Side-chain swaps in a minibinder against a STAS/SEC14 domain-containing protein

The starting design was a 65-residue helical minibinder set against a STAS/SEC14 domain-containing protein from Bradyrhizobium jicamae. All structures here were predicted by computer, and every outcome was calculated from the modelled interface rather than measured.

Target sequence, possibly one domain of the protein: MAAQVPRPEPMILHLRGHVRMVDFLATGGLADQASPPFSSILFDWSDIISWSFQPPTKPEVRSWLVVANSIDRLAIVHHRAWKRQAAWFAALLRTGDCRVRSYHPHDYDRALDWLMDDNRGACNPGDCRS

Starting design: MEIERLIEELKRYVPAGQRRELARDLEELARLYRSGSARYREFIESFLRFIIEELAEMRAERRAA

In silico complex, binder last:
């Protein structure tokens, strides 16, 4: 089958502890600079204790916009406490072609399965059912 | 008023298929903005302006190419 090139393993990123907005946004620079190949990211927020706000910088925002146009899927693994932060981060990524999903930490393995799924955009239902 | 204008401007850069999910997220953001501290309001305004500015630049680069 022509689509038998395996999807690369996702890049795994973490935020832990007492997160400042600058620390979160800076991880986009790391992802932007990471060597290929990766086409997806798992962004693990399971261990965030608190989140504080600080003004962003343009290079930090641009780095994530570059990432949003470089990958096709990103999964955010987070507790309900960070639902709102995950929502506006997803909004940032959705300005590009990146698909974004949120998962509870109990569903970490389901997030990985989604990121590595080769057949996510299967054929039209009528055409592909035998 | 200012937050509403920024949100409407951002929506112009988002594919139609993703606008509903984005709108919900941005309405929540607007609610927090209106009840938030001056520091939080400054963050939200700066963040949205930077996103809009970068999206406009990227769109202009595509048209020039």
């Amino acid at each position: 089958m022509a689509a038998q090139v395996p999807r690369p393993e996702p890049m795994i990123l973490h935020l832990r502890g007492h997160v400042r907005m600058v620390d979160f946004l800076a991880t986009g620079g790391l992802a932007d600079q990471a060597s290929p190949p990766f086409s997806s990211i798992l962004f693990d927020w399971s261990d965030i204790i608190s989140w504080s706000f600080q003004p962003p910088t343009k290079p930090e925002v641009r780095s994530w916009l570059v990432v949003a146009n470089s990958i096709d899927r990103l999964a955010i693994v987070h507790h309900r406490a960070w639902k709102r932060q995950a929502a506006w981060f997803a909004a940032l990524l959705r300005t590009g072609d990146c698909r974004v999903r949120s998962y509870h930490p109990h569903d970490y393995d389901r997030a990985l399965d989604w990121l590595m799924d080769d057949n996510r955009g299967a054929c039209n239902p009528g055409d592909c059912r035998s | 008023m200012e937050i509403e204008r920024l949100i409407e401007e951002l929506k112009r850069y988002v594919p139609a298929g993703q606008r509903r999910e984005l709108a919900r997220d941005l309405e929540e953001l607007a609610r927090l903005y209106r009840s938030g501290s001056a520091r939080y309001r400054e963050f939200i305004e700066s963040f949205l302006r930077f996103i809009i500015e970068e999206l406009a630049e990227m769109r202009a680069e595509r048209r020039a190419a």

The binder's third helix made most of the contacts. Its Phe43, Phe47, Phe50 and Ile51 covered a largely nonpolar target surface that included Phe53, Pro56, Val61, Trp88 and Leu92, while its Glu53, Glu54 and Glu57 paired with target Lys58 or Arg62. From the second helix, binder Leu22, Asp25 and Leu29 met target Ala91, Arg94 and Trp88, respectively. Each trial altered the parent sequence, meaning the best binder design up to that point.

1. Binder phenylalanine 47, which lay against target Pro56, Val61, Trp88 and Leu92, was swapped to leucine. After the swap, the binder was predicted to hold the target more tightly than the parent sequence did, and Leu47 was kept. Of those partners it touched only Trp88, but binder Leu22 gained target Thr95 and binder Asp25 gained target Ala91. The smaller side chain may have let the second helix settle closer.

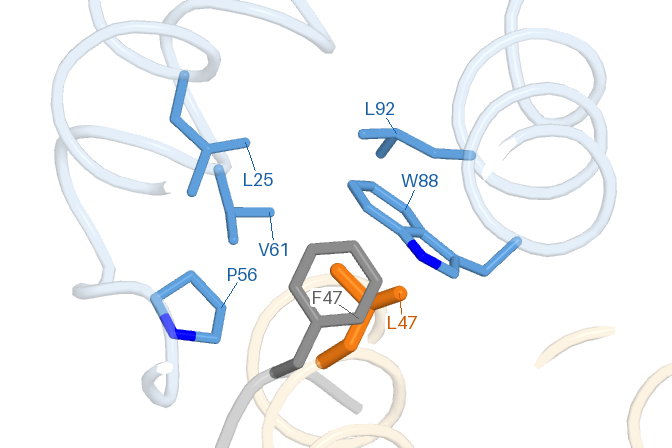
Phenylalanine 47 to leucine is shown near target Pro56, Val61, Trp88 and Leu92, with the old side chain gray, the new one orange and target residues blue. Throughout, dashed lines are the polar contacts of just the one model drawn; the text counts only contacts that most of the models share.

2. In a binder loop, glutamine 18, hydrogen-bonded to target Asp97, was swapped to histidine. In predicted binding, the variant and the parent sequence tied, so the swap was set aside. His18 rested on Asp97 and bonded to the backbone of target Gly96 and Asp97, apparently trading one polar contact for others of similar worth.

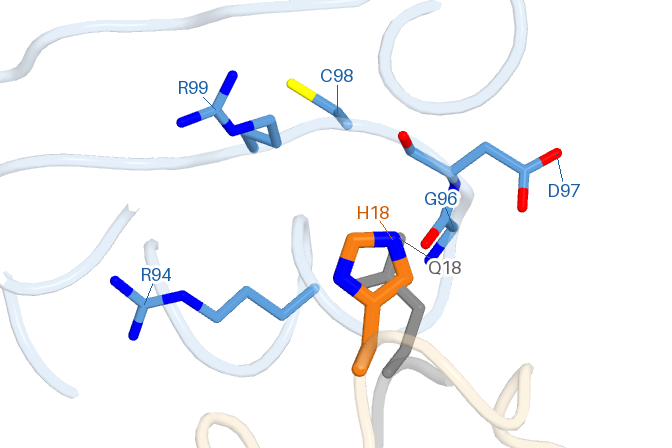
Glutamine 18 to histidine is shown with target Arg94, Gly96 and Asp97.

3. On the second helix, leucine 29, which touched target Ala87 and Trp88, was swapped to valine. When this entered the parent sequence, computed binding declined, and leucine stayed. Val29 still met Trp88 but lost Ala87. Valine is shorter and less suited to helices, and either property could have contributed.

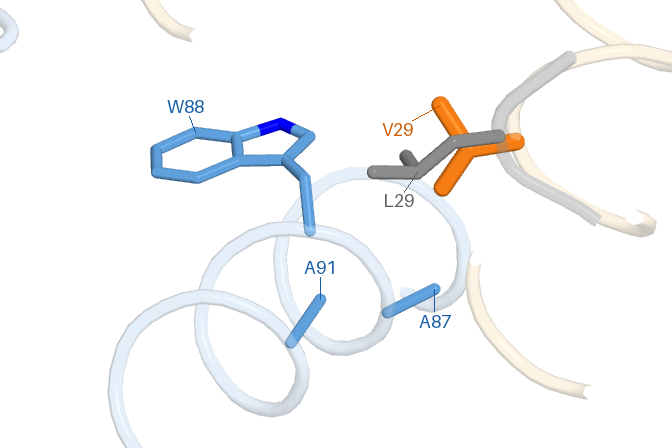
Leucine 29 to valine is shown with target Ala87, Trp88 and Ala91.

4. Binder aspartate 25, which sat against target Ala91 and formed a salt bridge with target Arg94, was swapped to leucine. This left a far weaker predicted binder, which was dropped. The complex could not be modelled reliably, so no new contacts could be read. A bulkier side chain with no hydrogen-bonding group may have fitted poorly beside the arginine.

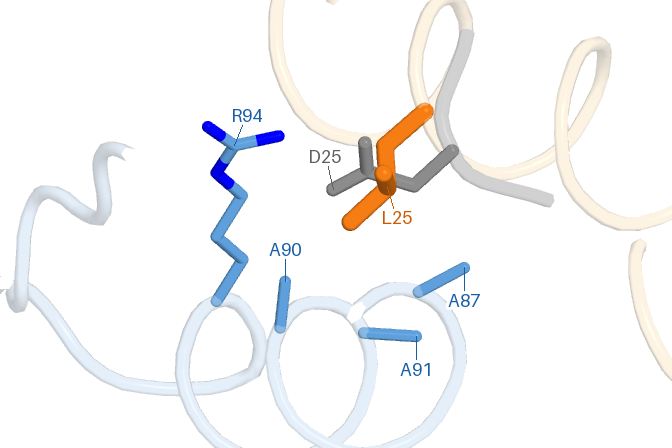
Aspartate 25 to leucine is shown with target Ala87, Ala90, Ala91 and Arg94.

5. On the third helix, glutamate 54, which touched target Lys58 and paired with the charge of target Arg62, was swapped to glutamine. Modelled engagement with the target was impaired, and the parent sequence stood. Gln54 hydrogen-bonded to Arg62 and touched target Leu65, while binder Glu57 lost its salt bridge to Lys58. Glutamine perhaps gave up charge attraction without offering enough nonpolar surface in return.

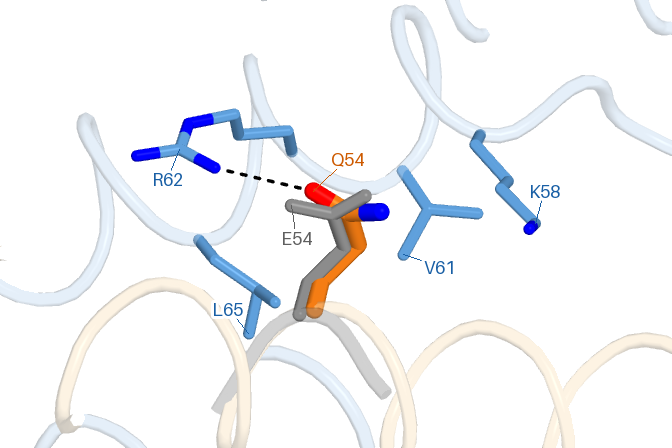
Glutamate 54 to glutamine is shown with target Lys58, Arg62 and Leu65.

6. On the second helix, leucine 32, which leaned on target Arg84, was swapped to tyrosine. Afterward the binder was predicted to grip more tightly than the parent sequence, and Tyr32 was carried forward. It retained Arg84 and added target Ala87, so its longer reach probably covered more of that target helix.

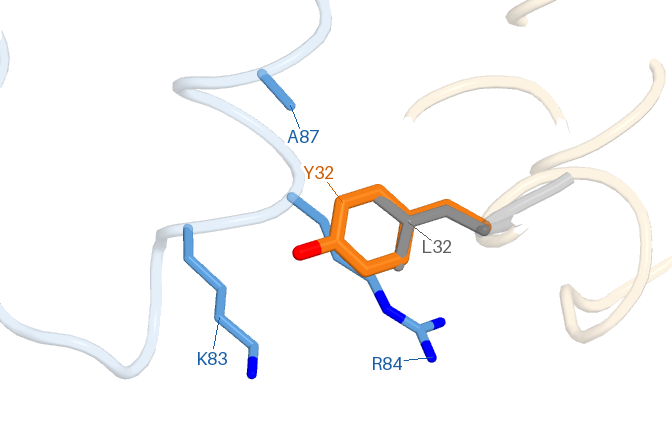
Leucine 32 to tyrosine is shown with target Lys83, Arg84 and Ala87.

7. Two binder swaps came together, glutamine 18 to histidine and glutamate 54 to valine. Gln18 had only grazed the target around Asp97, while Glu54 had touched target Lys58, Arg62 and Leu65, with a salt bridge to Arg62. The predicted advantage went to the variant, and both swaps were kept. His18 lay on Asp97, Val54 kept the same neighbors without the bridge, and Arg62 gained a salt bridge from binder Glu57 and contact with binder Met58. Histidine's earlier tie hinted that valine mattered, but valine was never tried alone.

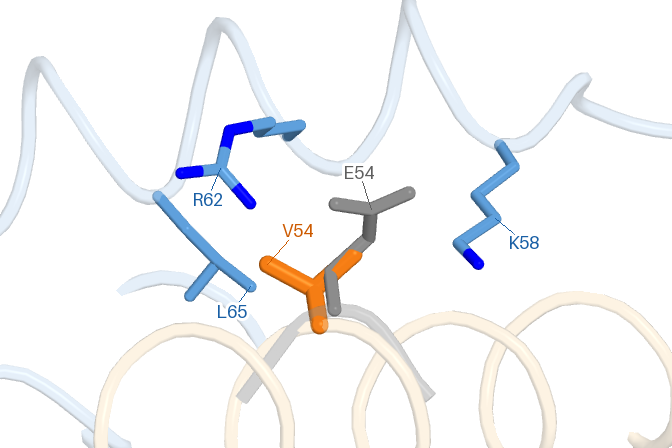
Glutamate 54 to valine is shown with target Lys58, Arg62 and Leu65.

8. On the third helix, phenylalanine 50, which covered target Pro56, Thr57, Lys58 and Val61, was swapped to tyrosine. With this swap, computed binding held steady, and phenylalanine remained. Tyr50 touched the same residues, suggesting that the ring did the work and the hydroxyl added little.

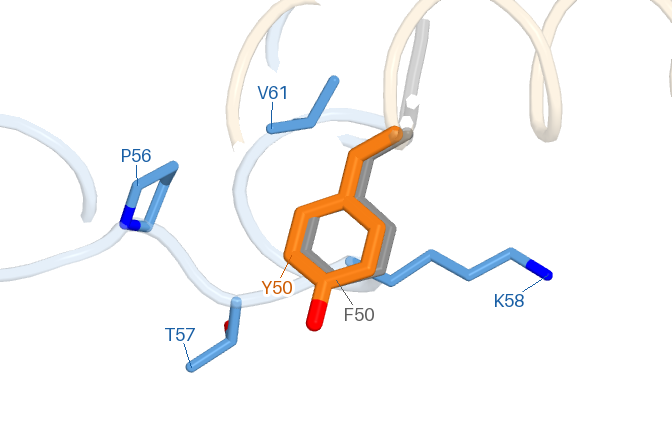
Phenylalanine 50 to tyrosine is shown with target Pro56, Thr57, Lys58 and Val61.

9. In the binder loop, histidine 18, resting on target Asp97, was swapped to arginine. The result was predicted to be about as good a binder, so histidine stayed. Arg18 formed a salt bridge with Asp97 and bonded to the backbone of target Arg94 and Gly96. Contacts elsewhere with target Ala91 and Phe53 were lost, possibly cancelling that gain.

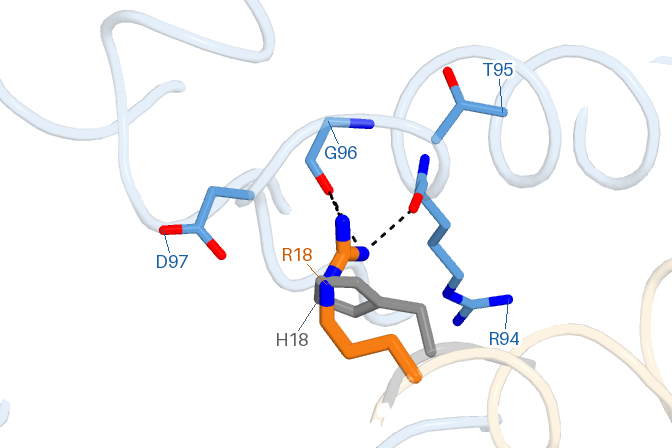
Histidine 18 to arginine is shown with target Arg94, Gly96 and Asp97.

10. The third helix took two swaps, phenylalanine 43 to tryptophan and leucine 47 to glutamate. Phe43 had nestled among target Met21, Phe53, Gln54, Pro56 and Trp88, and Leu47 had also touched Trp88. Predicted engagement was severely impaired, and neither swap was kept. No trustworthy bound arrangement emerged. Crowding by the larger ring, burial of a charge, or both could have been responsible.

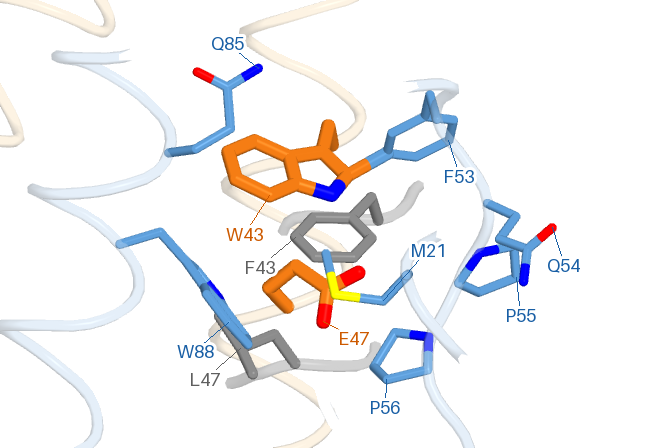
Phenylalanine 43 to tryptophan and leucine 47 to glutamate are shown with target Met21, Phe53, Pro56 and Trp88.

11. On the second helix, leucine 22, which touched target Ala91, Arg94 and Thr95, was swapped to valine. The modelled binder then held on about as tightly as the parent sequence, which was retained. Val22 reached only Arg94, while binder Arg39 gained a hydrogen bond to the backbone of target Phe53 that may have offset the lost packing.

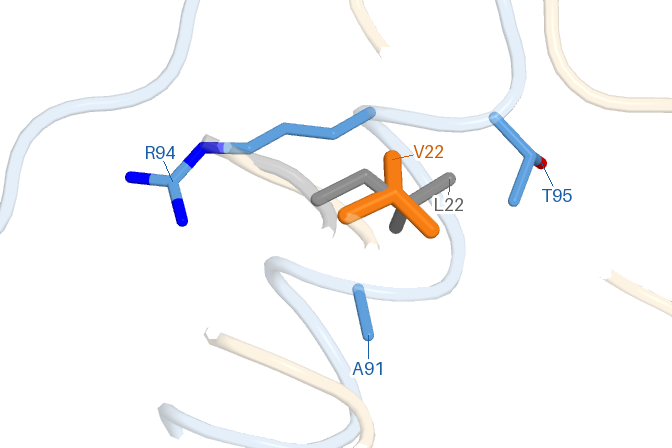
Leucine 22 to valine is shown with target Ala91, Arg94 and Thr95.

12. On the third helix, tyrosine 40, which lay against target Phe53, was swapped to arginine. The computed advantage went to the parent sequence, so tyrosine stayed. Arg40 scarcely reached Phe53, and the second helix lost some packing against target Ala87, Arg94 and Thr95. A flexible, charged chain was probably a poor substitute for an aromatic ring here.

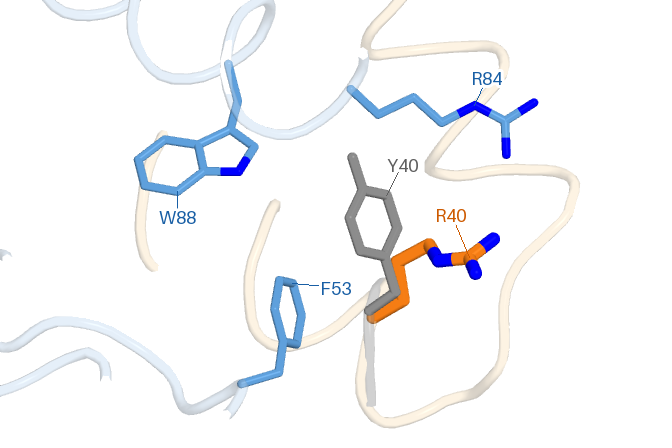
Tyrosine 40 to arginine is shown with target Phe53, Arg84 and Trp88.

13. On the second helix, glutamate 21, which just brushed target Arg94, was swapped to lysine. When lysine was introduced, predicted binding hardly moved, and the swap was not kept. Lys21 found no lasting partner on the target, so the position seemed too peripheral for its charge to matter much.

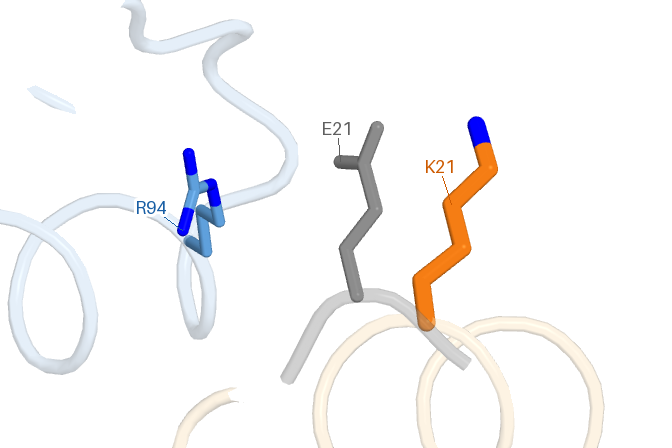
Glutamate 21 to lysine is shown with target Arg94.

14. Binder tyrosine 32, lying across target Arg84 and Ala87, was swapped to arginine. This left a binder of about equal predicted strength, and tyrosine remained. Arg32 touched only Arg84, while binder Leu55 gained target Leu65. Neither the ring nor the Ala87 contact appeared essential, and a side chain longer than leucine may have been enough.

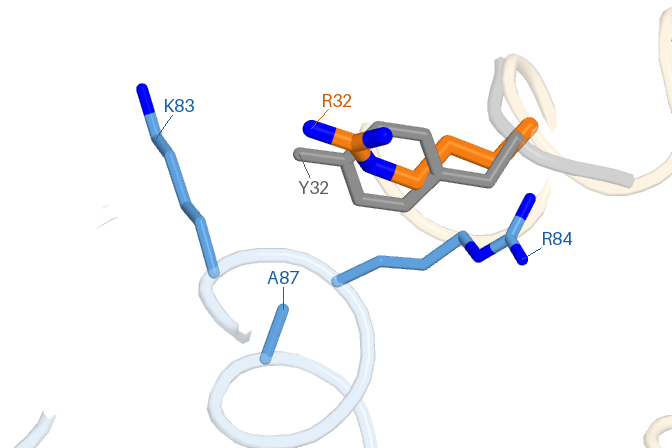
Tyrosine 32 to arginine is shown with target Lys83, Arg84 and Ala87.

15. On the second helix, glutamate 28, in glancing contact with target Ala87, was swapped to lysine. Modelled engagement was preserved, and the parent sequence went on unchanged. Lys28 made equally little contact, probably leaving either charge mostly in solvent.

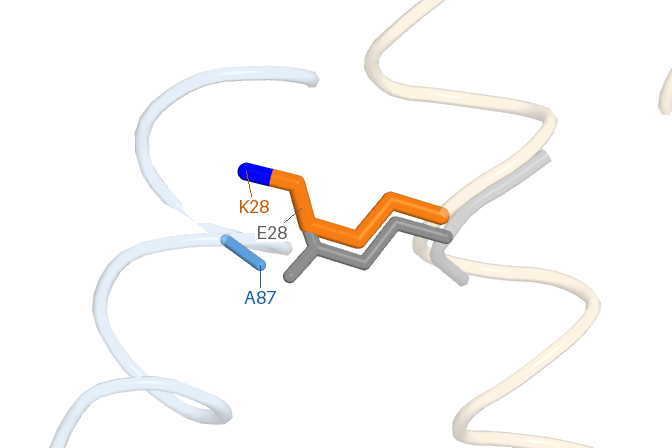
Glutamate 28 to lysine is shown with target Ala87.

16. Binder aspartate 25, still against target Ala91 and salt-bridged to target Arg94, was swapped to serine. After this swap, the binder was predicted to hold on more tightly than the parent sequence, and Ser25 was adopted. It kept Ala91 and replaced the salt bridge with a hydrogen bond to Arg94. Taken with the leucine result, this suggested that small size and polarity mattered more here than charge.

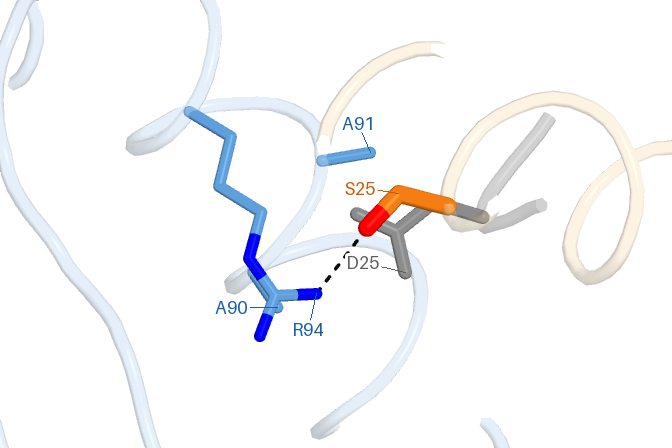
Aspartate 25 to serine is shown with target Ala90, Ala91 and Arg94.

17. On the third helix, isoleucine 44, which touched target Trp88, was swapped to leucine. The computed comparison with the parent sequence was a draw, and isoleucine stayed. Leu44 also met Trp88, and although some contacts shifted elsewhere, the two nonpolar isomers seemed interchangeable.

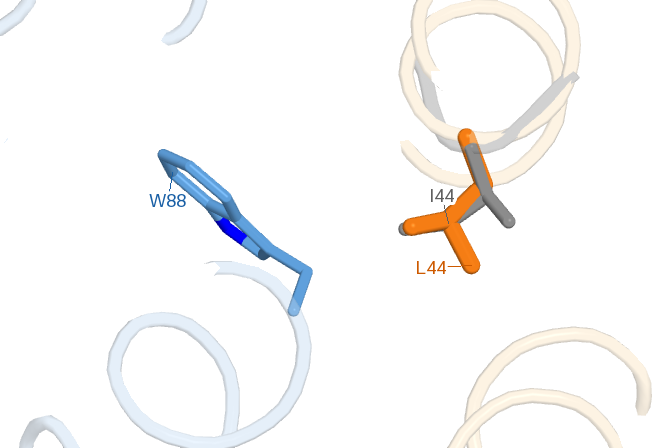
Isoleucine 44 to leucine is shown with target Trp88.

18. Binder tyrosine 40, now touching target Phe53 and Arg84, was swapped to phenylalanine. With phenylalanine in place, predicted binding stayed level, and tyrosine was retained. Phe40 kept both partners. Set beside the arginine trial, this pointed to the ring as the useful feature and the hydroxyl as dispensable.

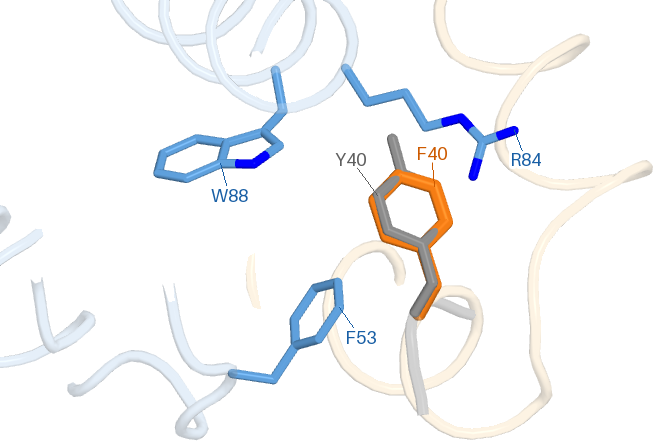
Tyrosine 40 to phenylalanine is shown with target Phe53, Arg84 and Trp88.

19. The binder took arginine 12 to glutamate on its first helix and methionine 58 to phenylalanine on its third. Arg12 had made no consistent target contact, while Met58 had touched target Arg62 and Leu65. Engagement was predicted to be about the same, and neither swap was kept. Glu12 likewise found no partner, and Phe58 added target Val66, perhaps too near the edge of the interface to help.

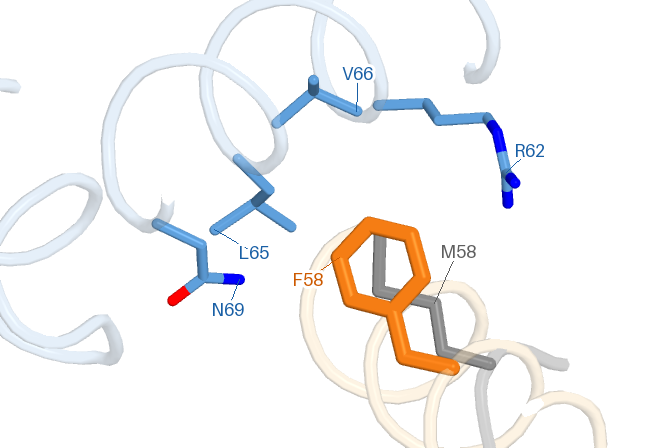
Methionine 58 to phenylalanine is shown with target Arg62, Leu65 and Val66.

The best design was the parent sequence established in trial 16, carrying His18, Ser25, Tyr32, Leu47 and Val54. Its predicted binding was far better than that of the starting design, and its interface was modelled with confidence.

Final design: MEIERLIEELKRYVPAGHRRELARSLEELARYYRSGSARYREFIESLLRFIIEVLAEMRAERRAA

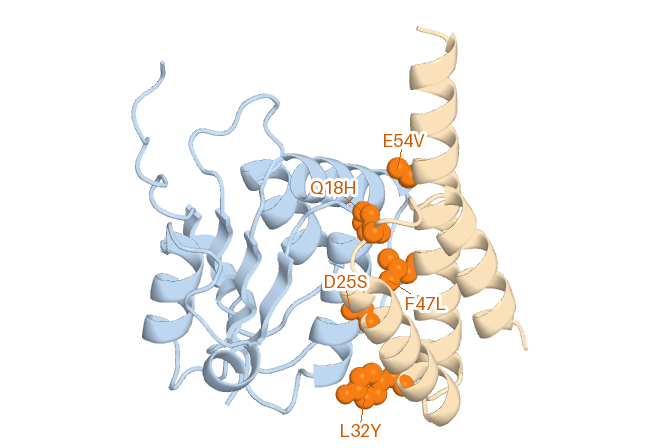
The whole final complex is shown with the target pale blue, the binder pale orange and the side chains that differ from the start as orange spheres.

Overall, the predictions favored a nonpolar face on the binder's third helix, with Phe43 among target Met21, Phe53, Pro56 and Trp88. Around it they accepted phenylalanine or tyrosine at binder positions 40 and 50 and isoleucine or leucine at 44, and preferred leucine to phenylalanine at 47. Binder Val54, introduced together with His18, suited a setting where binder Glu53, Glu57 and Glu61 met the charges of target Lys58 and Arg62. On the second helix, they favored a small polar residue at 25 beside target Arg94, leucine at 29, and a long side chain such as tyrosine or arginine at 32, while charge reversal at 21 or 28 made little difference. They disfavored leucine at 25, valine at 29, arginine at 40, glutamine at 54, and the combination of tryptophan at 43 with glutamate at 47.